User: How does a nanobody grip a small helical surface where greasy side chains sit among charged and polar ones? The target is a response regulator transcription factor from Pseudomonadota, possibly just one domain of it.

Target: MKPQAQLTERETEVLRLLVRGFTVNEISAQLNRTKQTISTQKKSAMSKLNARNDFELLQCAQSLGLVS

Starting nanobody: EVQLQASGGGLVQAGGSLRLSCAASGRTSSILVMAWFRQAPGKEREFVTAITWRVGRTSYTDSVKGRFTISRDNAKNTVYLEMNSLKPEDTAVYYCATTTSFFDYGYDPEEEYQYWGQGTQVTVSS

In silico complex, binder last:
């Protein structure tokens, strides 16, 4: 896993909401971004953290303290 | 890799109450949402309620709002469905479901859930 310093503020917002169980639709509405933008930000975070799937992304988020 | 065990079903008279439990085992640290669905005879399975694991946000289908309450006990990896003011139309097999994948659309599509319990029968007589 890579340090959180590589994530943008927007990517961190998306990841924090995802790990709390918010849907992409809810995140899109809450942050006033398209679902495509949310998906892109999730994929960028996955790439930066070397997370290959949702489970690994969740584990990375937990290790970075984003789940509280 | 999450196993779910639903229990607590039974036969009650209209107006009565039941409490269902759904115990999770396996990779429970990765659970994001726990949900209850139900399937009445001759009908499609429908969403009843869900709770987000970490923050405890709840969602209910309209027909159960005010009568059913979902709650969780994270220490026991268990969710509960308290069903009050039961009606004959609540008769169904109740299934708990969960997933370790993030949600796209909402909590109500069955397709969002990877792991399902075997179900527990609830029968409400008039």
């Amino acid at each position: 896993m890579k340090p959180q310093a590589q994530l943008t503020e927007r990517e961190t917002e998306v990841l924090r909401l995802l790990v709390r169980g918010f849907t992409v639709n809810e995140i899109s509405a809450q942050l006033n971004r398209t679902k495509q933008t949310i998906s892109t930000q999730k994929k960028s975070a996955m790439s930066k953290l070397n997370a290959r799937n949702d489970f690994e992304l969740l584990q990375c988020a937990q290790s970075l303290g984003l789940v509280s | 890799e999450v196993q779910l065990q639903a229990s607590g079903g039974g036969l009650v008279q209209a107006g009565g109450s039941l409490r269902l439990s759904c115990a999770a085992s396996g990779r429970t640290s990765s659970i994001l949402v726990m949900a209850w669905f139900r399937q009445a005879p001759g009908k499609e399975r429908e969403f009843v309620t869900a709770i987000t694991w970490r923050v405890g946000r709840t969602s209910y289908t309209d027909s159960v709002k005010g009568r059913f309450t979902i709650s969780r006990d994270n220490a026991k990896n268990t969710v509960y469905l308290e069903m009050n003011s039961l009606k004959p139309e609540d008769t169904a097999v109740y299934y708990c479901a969960t997933t370790t994948s993030f949600f796209d659309y909402g909590y109500d599509p069955e397709e969002e859930y990877q792991y399902w319990g075997q179900g527990t029968q609830v029968t409400v007589s008039s």

Expert: It has to cover the hydrophobic groups without stranding the polar ones. Here the target's Leu18, Val19, Phe55, Leu57 and Leu58 lie on helices, near a loop running from Gly21 to Thr23 and the acidic Glu26. All structures and effects that follow are computed predictions, unconfirmed by experiment. Numbering is sequential along each chain rather than by an antibody scheme, and every mutation is in the binder.

User: What does Tyr107Asn do in CDR3?

Expert: It is computed to be strongly unfavorable, and the mutant cannot be placed reliably. Tyr107 lies against the target's Thr23 and Glu26, hydrogen-bonding to Glu26 and the Gly21 backbone. Asparagine is probably too short to do the same.

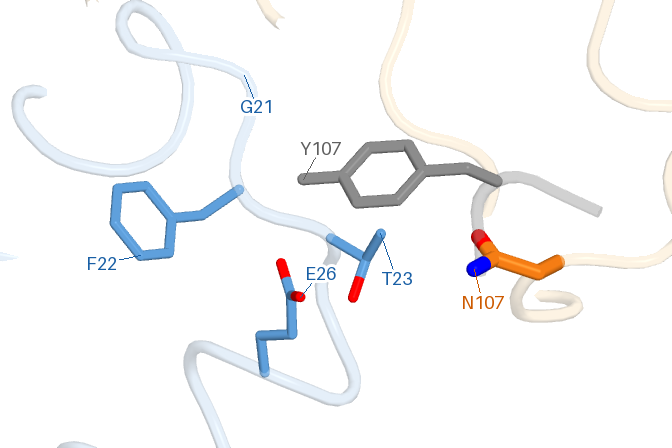
Tyr107Asn, overlaid on the earlier pose near the target's Gly21, Thr23 and Glu26, with the old side chain gray, the new one orange and target residues blue. Here and below, any dashes link polar atoms that lie close in one sampled model; a bond that most other predictions lack is treated as absent in the text.

User: And Ser30Asp/Thr100Ser?

Expert: This pair is also computed to be very unfavorable, with no trustworthy pose. Ser30 in CDR1 rests on the target's Phe55, while Thr100 in CDR3 only grazes Asp54 and Phe55. A carboxylate may suit that hydrophobic neighborhood poorly, but the two effects cannot be separated.

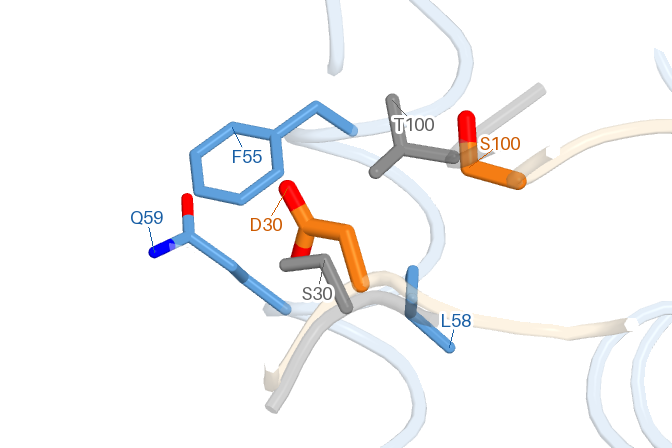
Ser30Asp/Thr100Ser, overlaid on the earlier pose beside the target's Phe55, Leu58 and Gln59.

User: What about Arg54Pro/Tyr107Val?

Expert: The computed effect is heavily unfavorable, and the pose is uncertain. Arg54 in CDR2 leans on the target's Val67. Proline could distort that binder loop, and valine at 107 cannot make tyrosine's side-chain hydrogen bonds.

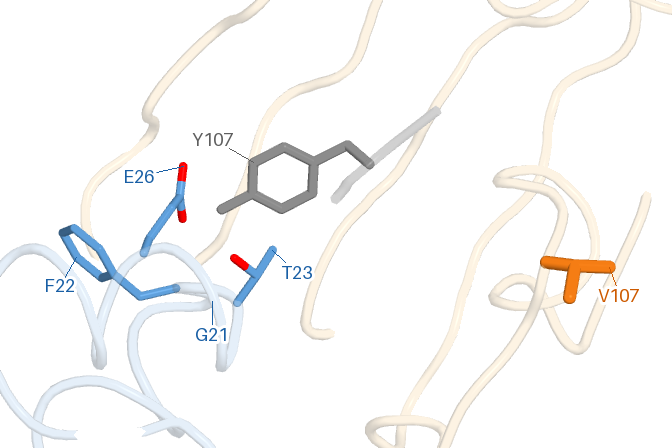
Tyr107Val, overlaid on the earlier pose with the target's Gly21, Thr23 and Glu26.

User: How does Thr100Phe fare?

Expert: It is computed to be favorable and becomes the best design so far. Where threonine hardly reached, phenylalanine packs against the target's Phe55, plausibly covering exposed aromatic surface. The binder's Tyr105 also settles onto the target's Asn25.

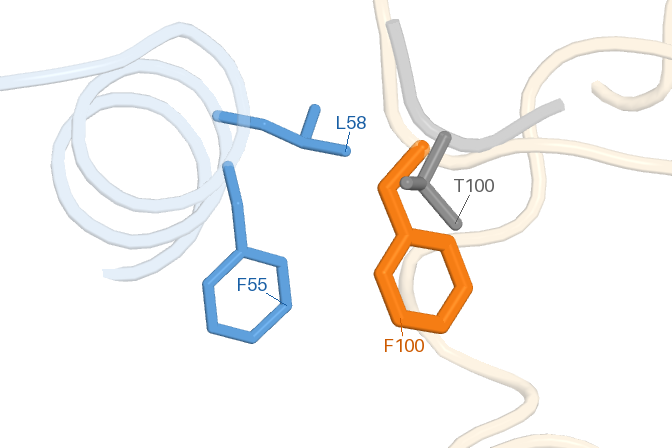
Thr100Phe beside the target's Phe55 and Leu58.

User: With Phe100 in place, what does Ser30Ala/Phe102Tyr do?

Expert: The mutant is computed to be far less favorable, without a dependable pose. Ser30 makes only glancing contacts here, but Phe102 in CDR3 nestles among the target's Leu18, Val19, Lys42, Asp54, Leu57 and Leu58. A hydroxyl pushed into that largely nonpolar pocket is the likelier culprit, though it is not tested alone.

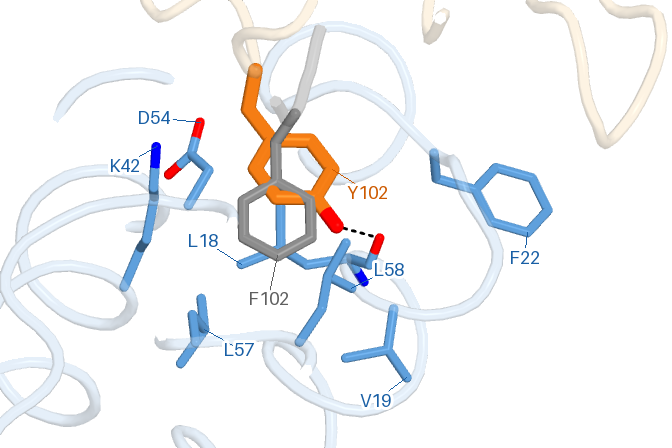
Phe102Tyr among the target's Leu18, Val19, Asp54, Leu57 and Leu58.

User: What happens with Leu32Phe in CDR1?

Expert: It is computed to be unfavorable by a wide margin. The ring keeps leucine's contacts with the target's Val19 and Leu58 and adds Gly21, but the binder's Tyr107 loses its hydrogen bond to the target's Glu26. The extra bulk may shift the neighboring interface.

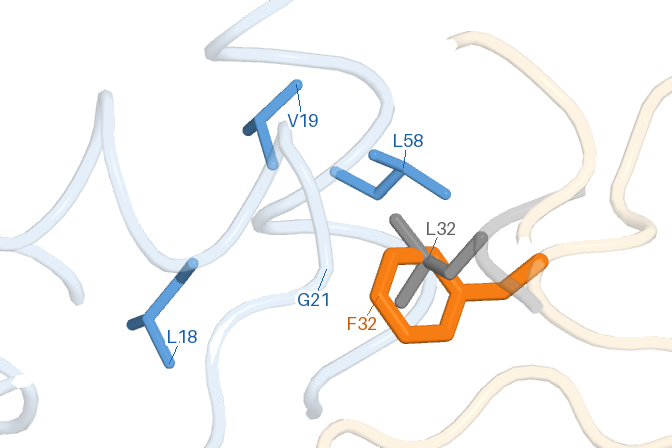
Leu32Phe with the target's Val19, Gly21 and Leu58.

User: And Ser30Phe?

Expert: This mutation is computed to be favorable, and it joins Phe100 in the best design so far. Serine only brushed the target's Phe55, Leu58, Gln59 and Gln62, whereas phenylalanine lies against them all. This helix face seems to have room for a broad, nonpolar ring.

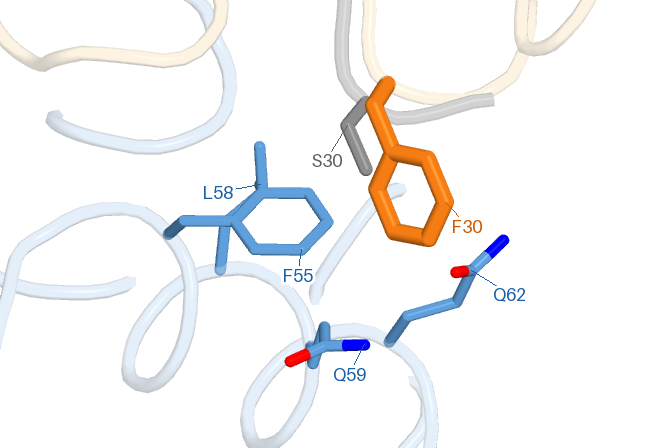
Ser30Phe against the target's Phe55, Leu58, Gln59 and Gln62.

User: What does Leu32Gln do on that background?

Expert: It is computed to be unfavorable. Glutamine still touches the target's Leu58 but gives up Val19, and its amide is probably a poor partner for these aliphatic side chains.

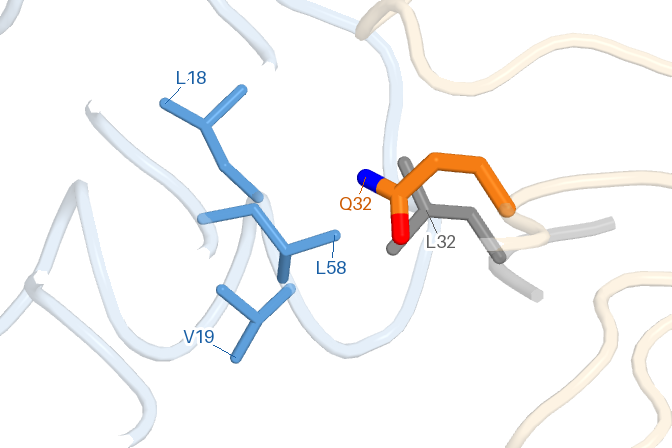
Leu32Gln near the target's Val19 and Leu58.

User: How about Ser29Asn/Tyr105Leu?

Expert: Together they are computed to be sharply unfavorable, leaving no credible pose. Ser29 in CDR1 just skims the target's Gln62. Tyr105 rests on the target's Asn25 and hydrogen-bonds to it through its own backbone. Leucine could keep that bond in principle, so the lost ring may matter, but either mutation could be responsible.

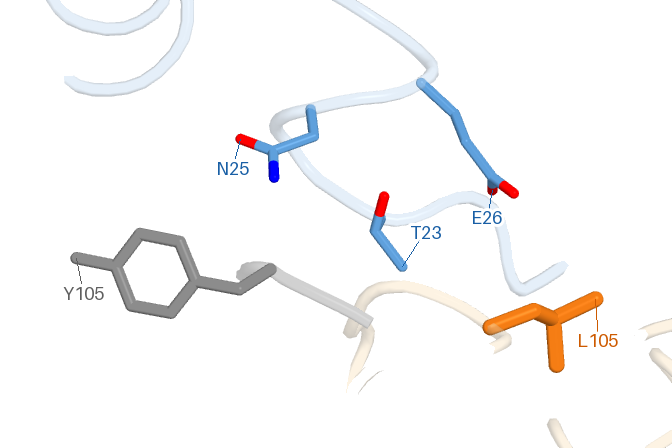
Tyr105Leu, overlaid on the earlier pose near the target's Thr23, Asn25 and Glu26.

User: What is the effect of Phe30Lys?

Expert: The change is computed to be unfavorable. Lysine still lies along the target's Phe55, Leu58 and Gln62, and even hydrogen-bonds to Gln62, but it loses Gln59. An exposed hydrogen bond apparently does not make up for the ring's flat surface.

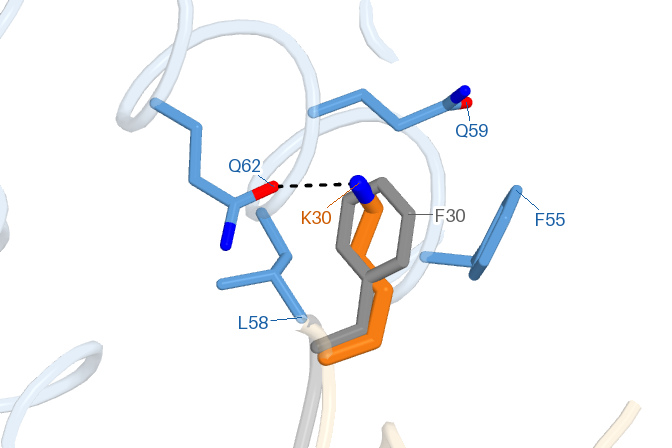
Phe30Lys with the target's Phe55, Leu58, Gln59 and Gln62.

User: And Arg54Met/Phe102Trp?

Expert: That combination is computed to be strongly unfavorable. Methionine keeps the target's Val67 and adds Arg20, but drops a hydrogen bond that arginine makes to the Val19 backbone in the best design so far. Tryptophan stays in the pocket yet loses the target's Leu57. The binder's Tyr105 gains the target's Lys35, while Tyr107 loses its bond to Glu26. An oversized indole could explain the shift, though it is not isolated.

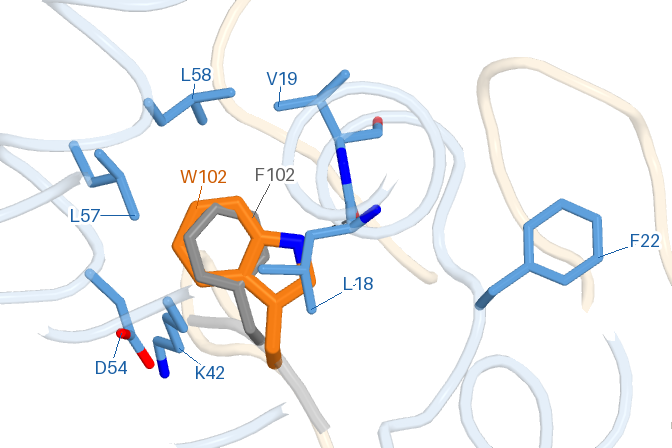
Phe102Trp among the target's Leu18, Val19, Asp54, Leu57 and Leu58.

User: What does Arg27Phe do in CDR1?

Expert: It is computed to be about neutral and is not kept. Arginine lightly touches the target's Phe55 and Gln59, and phenylalanine packs against Phe55. The contacts do not explain why this brings no gain.

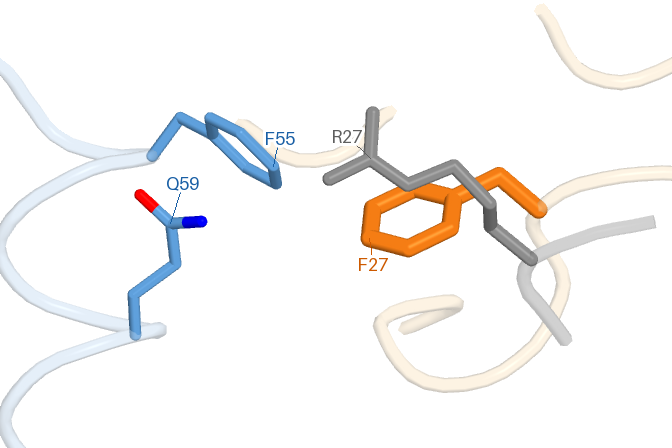
Arg27Phe beside the target's Phe55 and Gln59.

User: How does Arg57Ile/Asp104Glu come out?

Expert: It is computed to be very unfavorable. In CDR2, isoleucine gives up arginine's salt bridge with the target's Glu26 and its contact with Phe22. In CDR3, the backbone hydrogen bonds from position 104 to the target's Val24 and Asn25 disappear, leaving glutamate only grazing Val24, Ser39 and Lys42. The binder's Arg54 also leaves the target's Val67. The lost polar anchors probably matter, in unknown proportions.

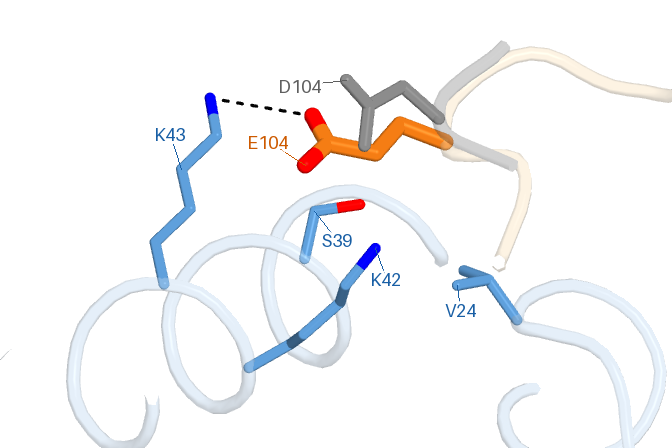
Asp104Glu near the target's Val24, Ser39 and Lys42, with the old binder overlaid on the new pose.

User: What about Thr52Ile/Tyr107Ser?

Expert: The result is computed to be heavily unfavorable, with no settled pose. Thr52 in CDR2 sits against the target's Gly21, where isoleucine may be cramped. Serine lacks the reach of Tyr107, and like asparagine and valine before it, it appears in a mutant that fares badly.

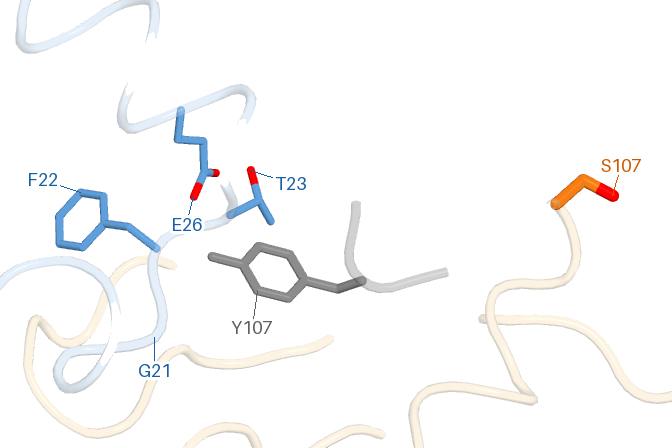
Tyr107Ser, overlaid on the earlier pose with the target's Gly21, Thr23 and Glu26.

User: And Phe100Ile/Phe102Tyr?

Expert: This mutant is computed to be unfavorable by a large margin, and its placement is unreliable. Isoleucine removes the ring that covers the target's Phe55, and tyrosine again brings a hydroxyl to the pocket by Leu18 and Leu58. Both mutants carrying Tyr102 do poorly, which suggests a mismatch without proving it.

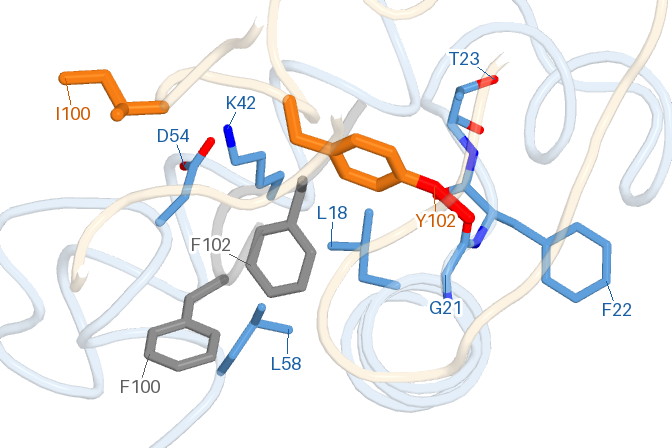
Phe100Ile/Phe102Tyr with the target's Leu18, Lys42, Asp54 and Leu58.

User: What does Arg54Leu/Ser101Arg do?

Expert: It is computed to be favorable, and both mutations enter the best design so far. Leucine trades the hydrogen bond to the target's Val19 backbone for packing on Arg20, keeping Val67. Arg101 in CDR3, like serine, hardly touches the target's Asp54, though its charge may complement that acid. The binder's Tyr105 gains the target's Lys35, and Phe102 loses Val19. Neither mutation can take sole credit. Since Met54 made the same contacts as Leu54, suspicion for that earlier loss falls more on Trp102.

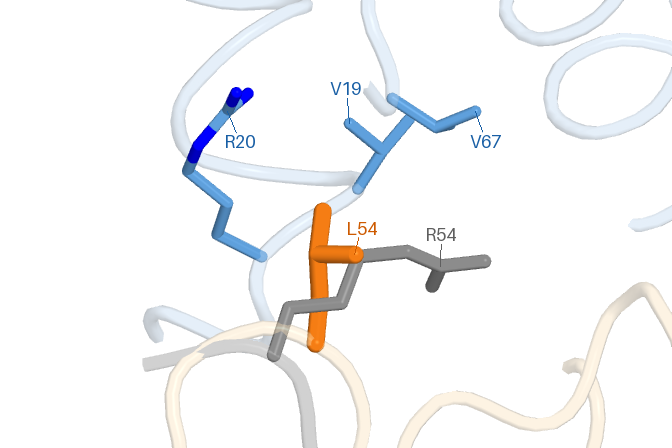
Arg54Leu with the target's Val19, Arg20 and Val67.

User: What does Leu32Gln do in this setting?

Expert: Here it is computed to be strongly unfavorable, more so than before. Glutamine again keeps the target's Leu58 and loses Val19. The binder's Phe102 regains Val19, but Tyr105 loses the target's Lys35. With phenylalanine also faring poorly, position 32 seems to need both leucine's size and its nonpolar character.

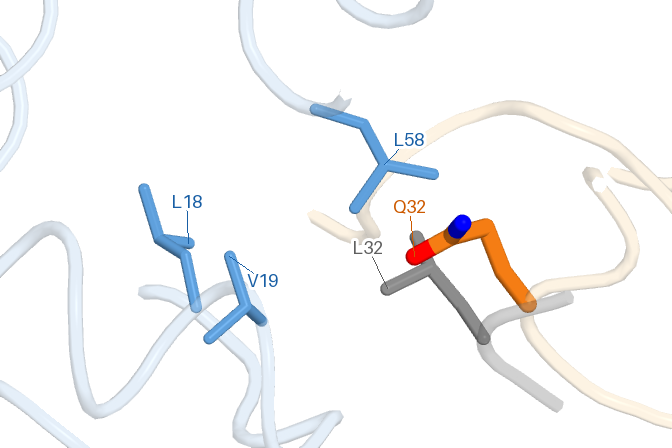
Leu32Gln beside the target's Leu18, Val19 and Leu58.

User: Which design is best overall?

Expert: The one carrying Ser30Phe/Arg54Leu/Thr100Phe/Ser101Arg. It is computed to be far more favorable than the start, although its predicted interface is only moderately confident.

Final nanobody: EVQLQASGGGLVQAGGSLRLSCAASGRTSFILVMAWFRQAPGKEREFVTAITWLVGRTSYTDSVKGRFTISRDNAKNTVYLEMNSLKPEDTAVYYCATTFRFFDYGYDPEEEYQYWGQGTQVTVSS

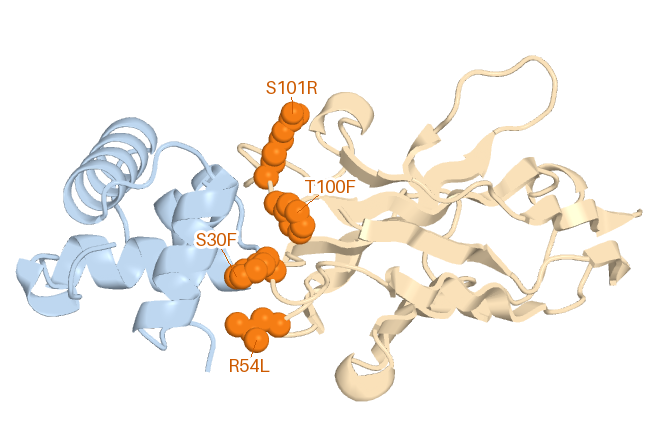
The whole final complex, with the target pale blue, the binder pale orange and the side chains that differ from the start as orange spheres.

User: So what does this target want from a binder?

Expert: The predictions favor close-fitting nonpolar cover on its helices. Phenylalanines at binder positions 30 and 100 cover the target's Phe55, Leu32 meets Val19 and Leu58, and Phe102 fills the pocket by Leu18 and Leu57. Leu54, against the target's Arg20 and Val67, is favored together with Arg101.

Along the polar edge, they favor keeping the binder's Tyr107 for the target's Gly21 and Glu26, Arg57 for the Glu26 salt bridge, Tyr105 for Asn25 and Lys35, and the backbone bonds from Phe103 and Asp104 to the Val24 and Asn25 stretch. Of these, only Tyr107 is tested alone.

They weigh against a polar or bulkier residue at binder position 32, a charge at 30 and a short side chain at 107. On the evidence of paired mutations only, they also discourage tyrosine or tryptophan at 102.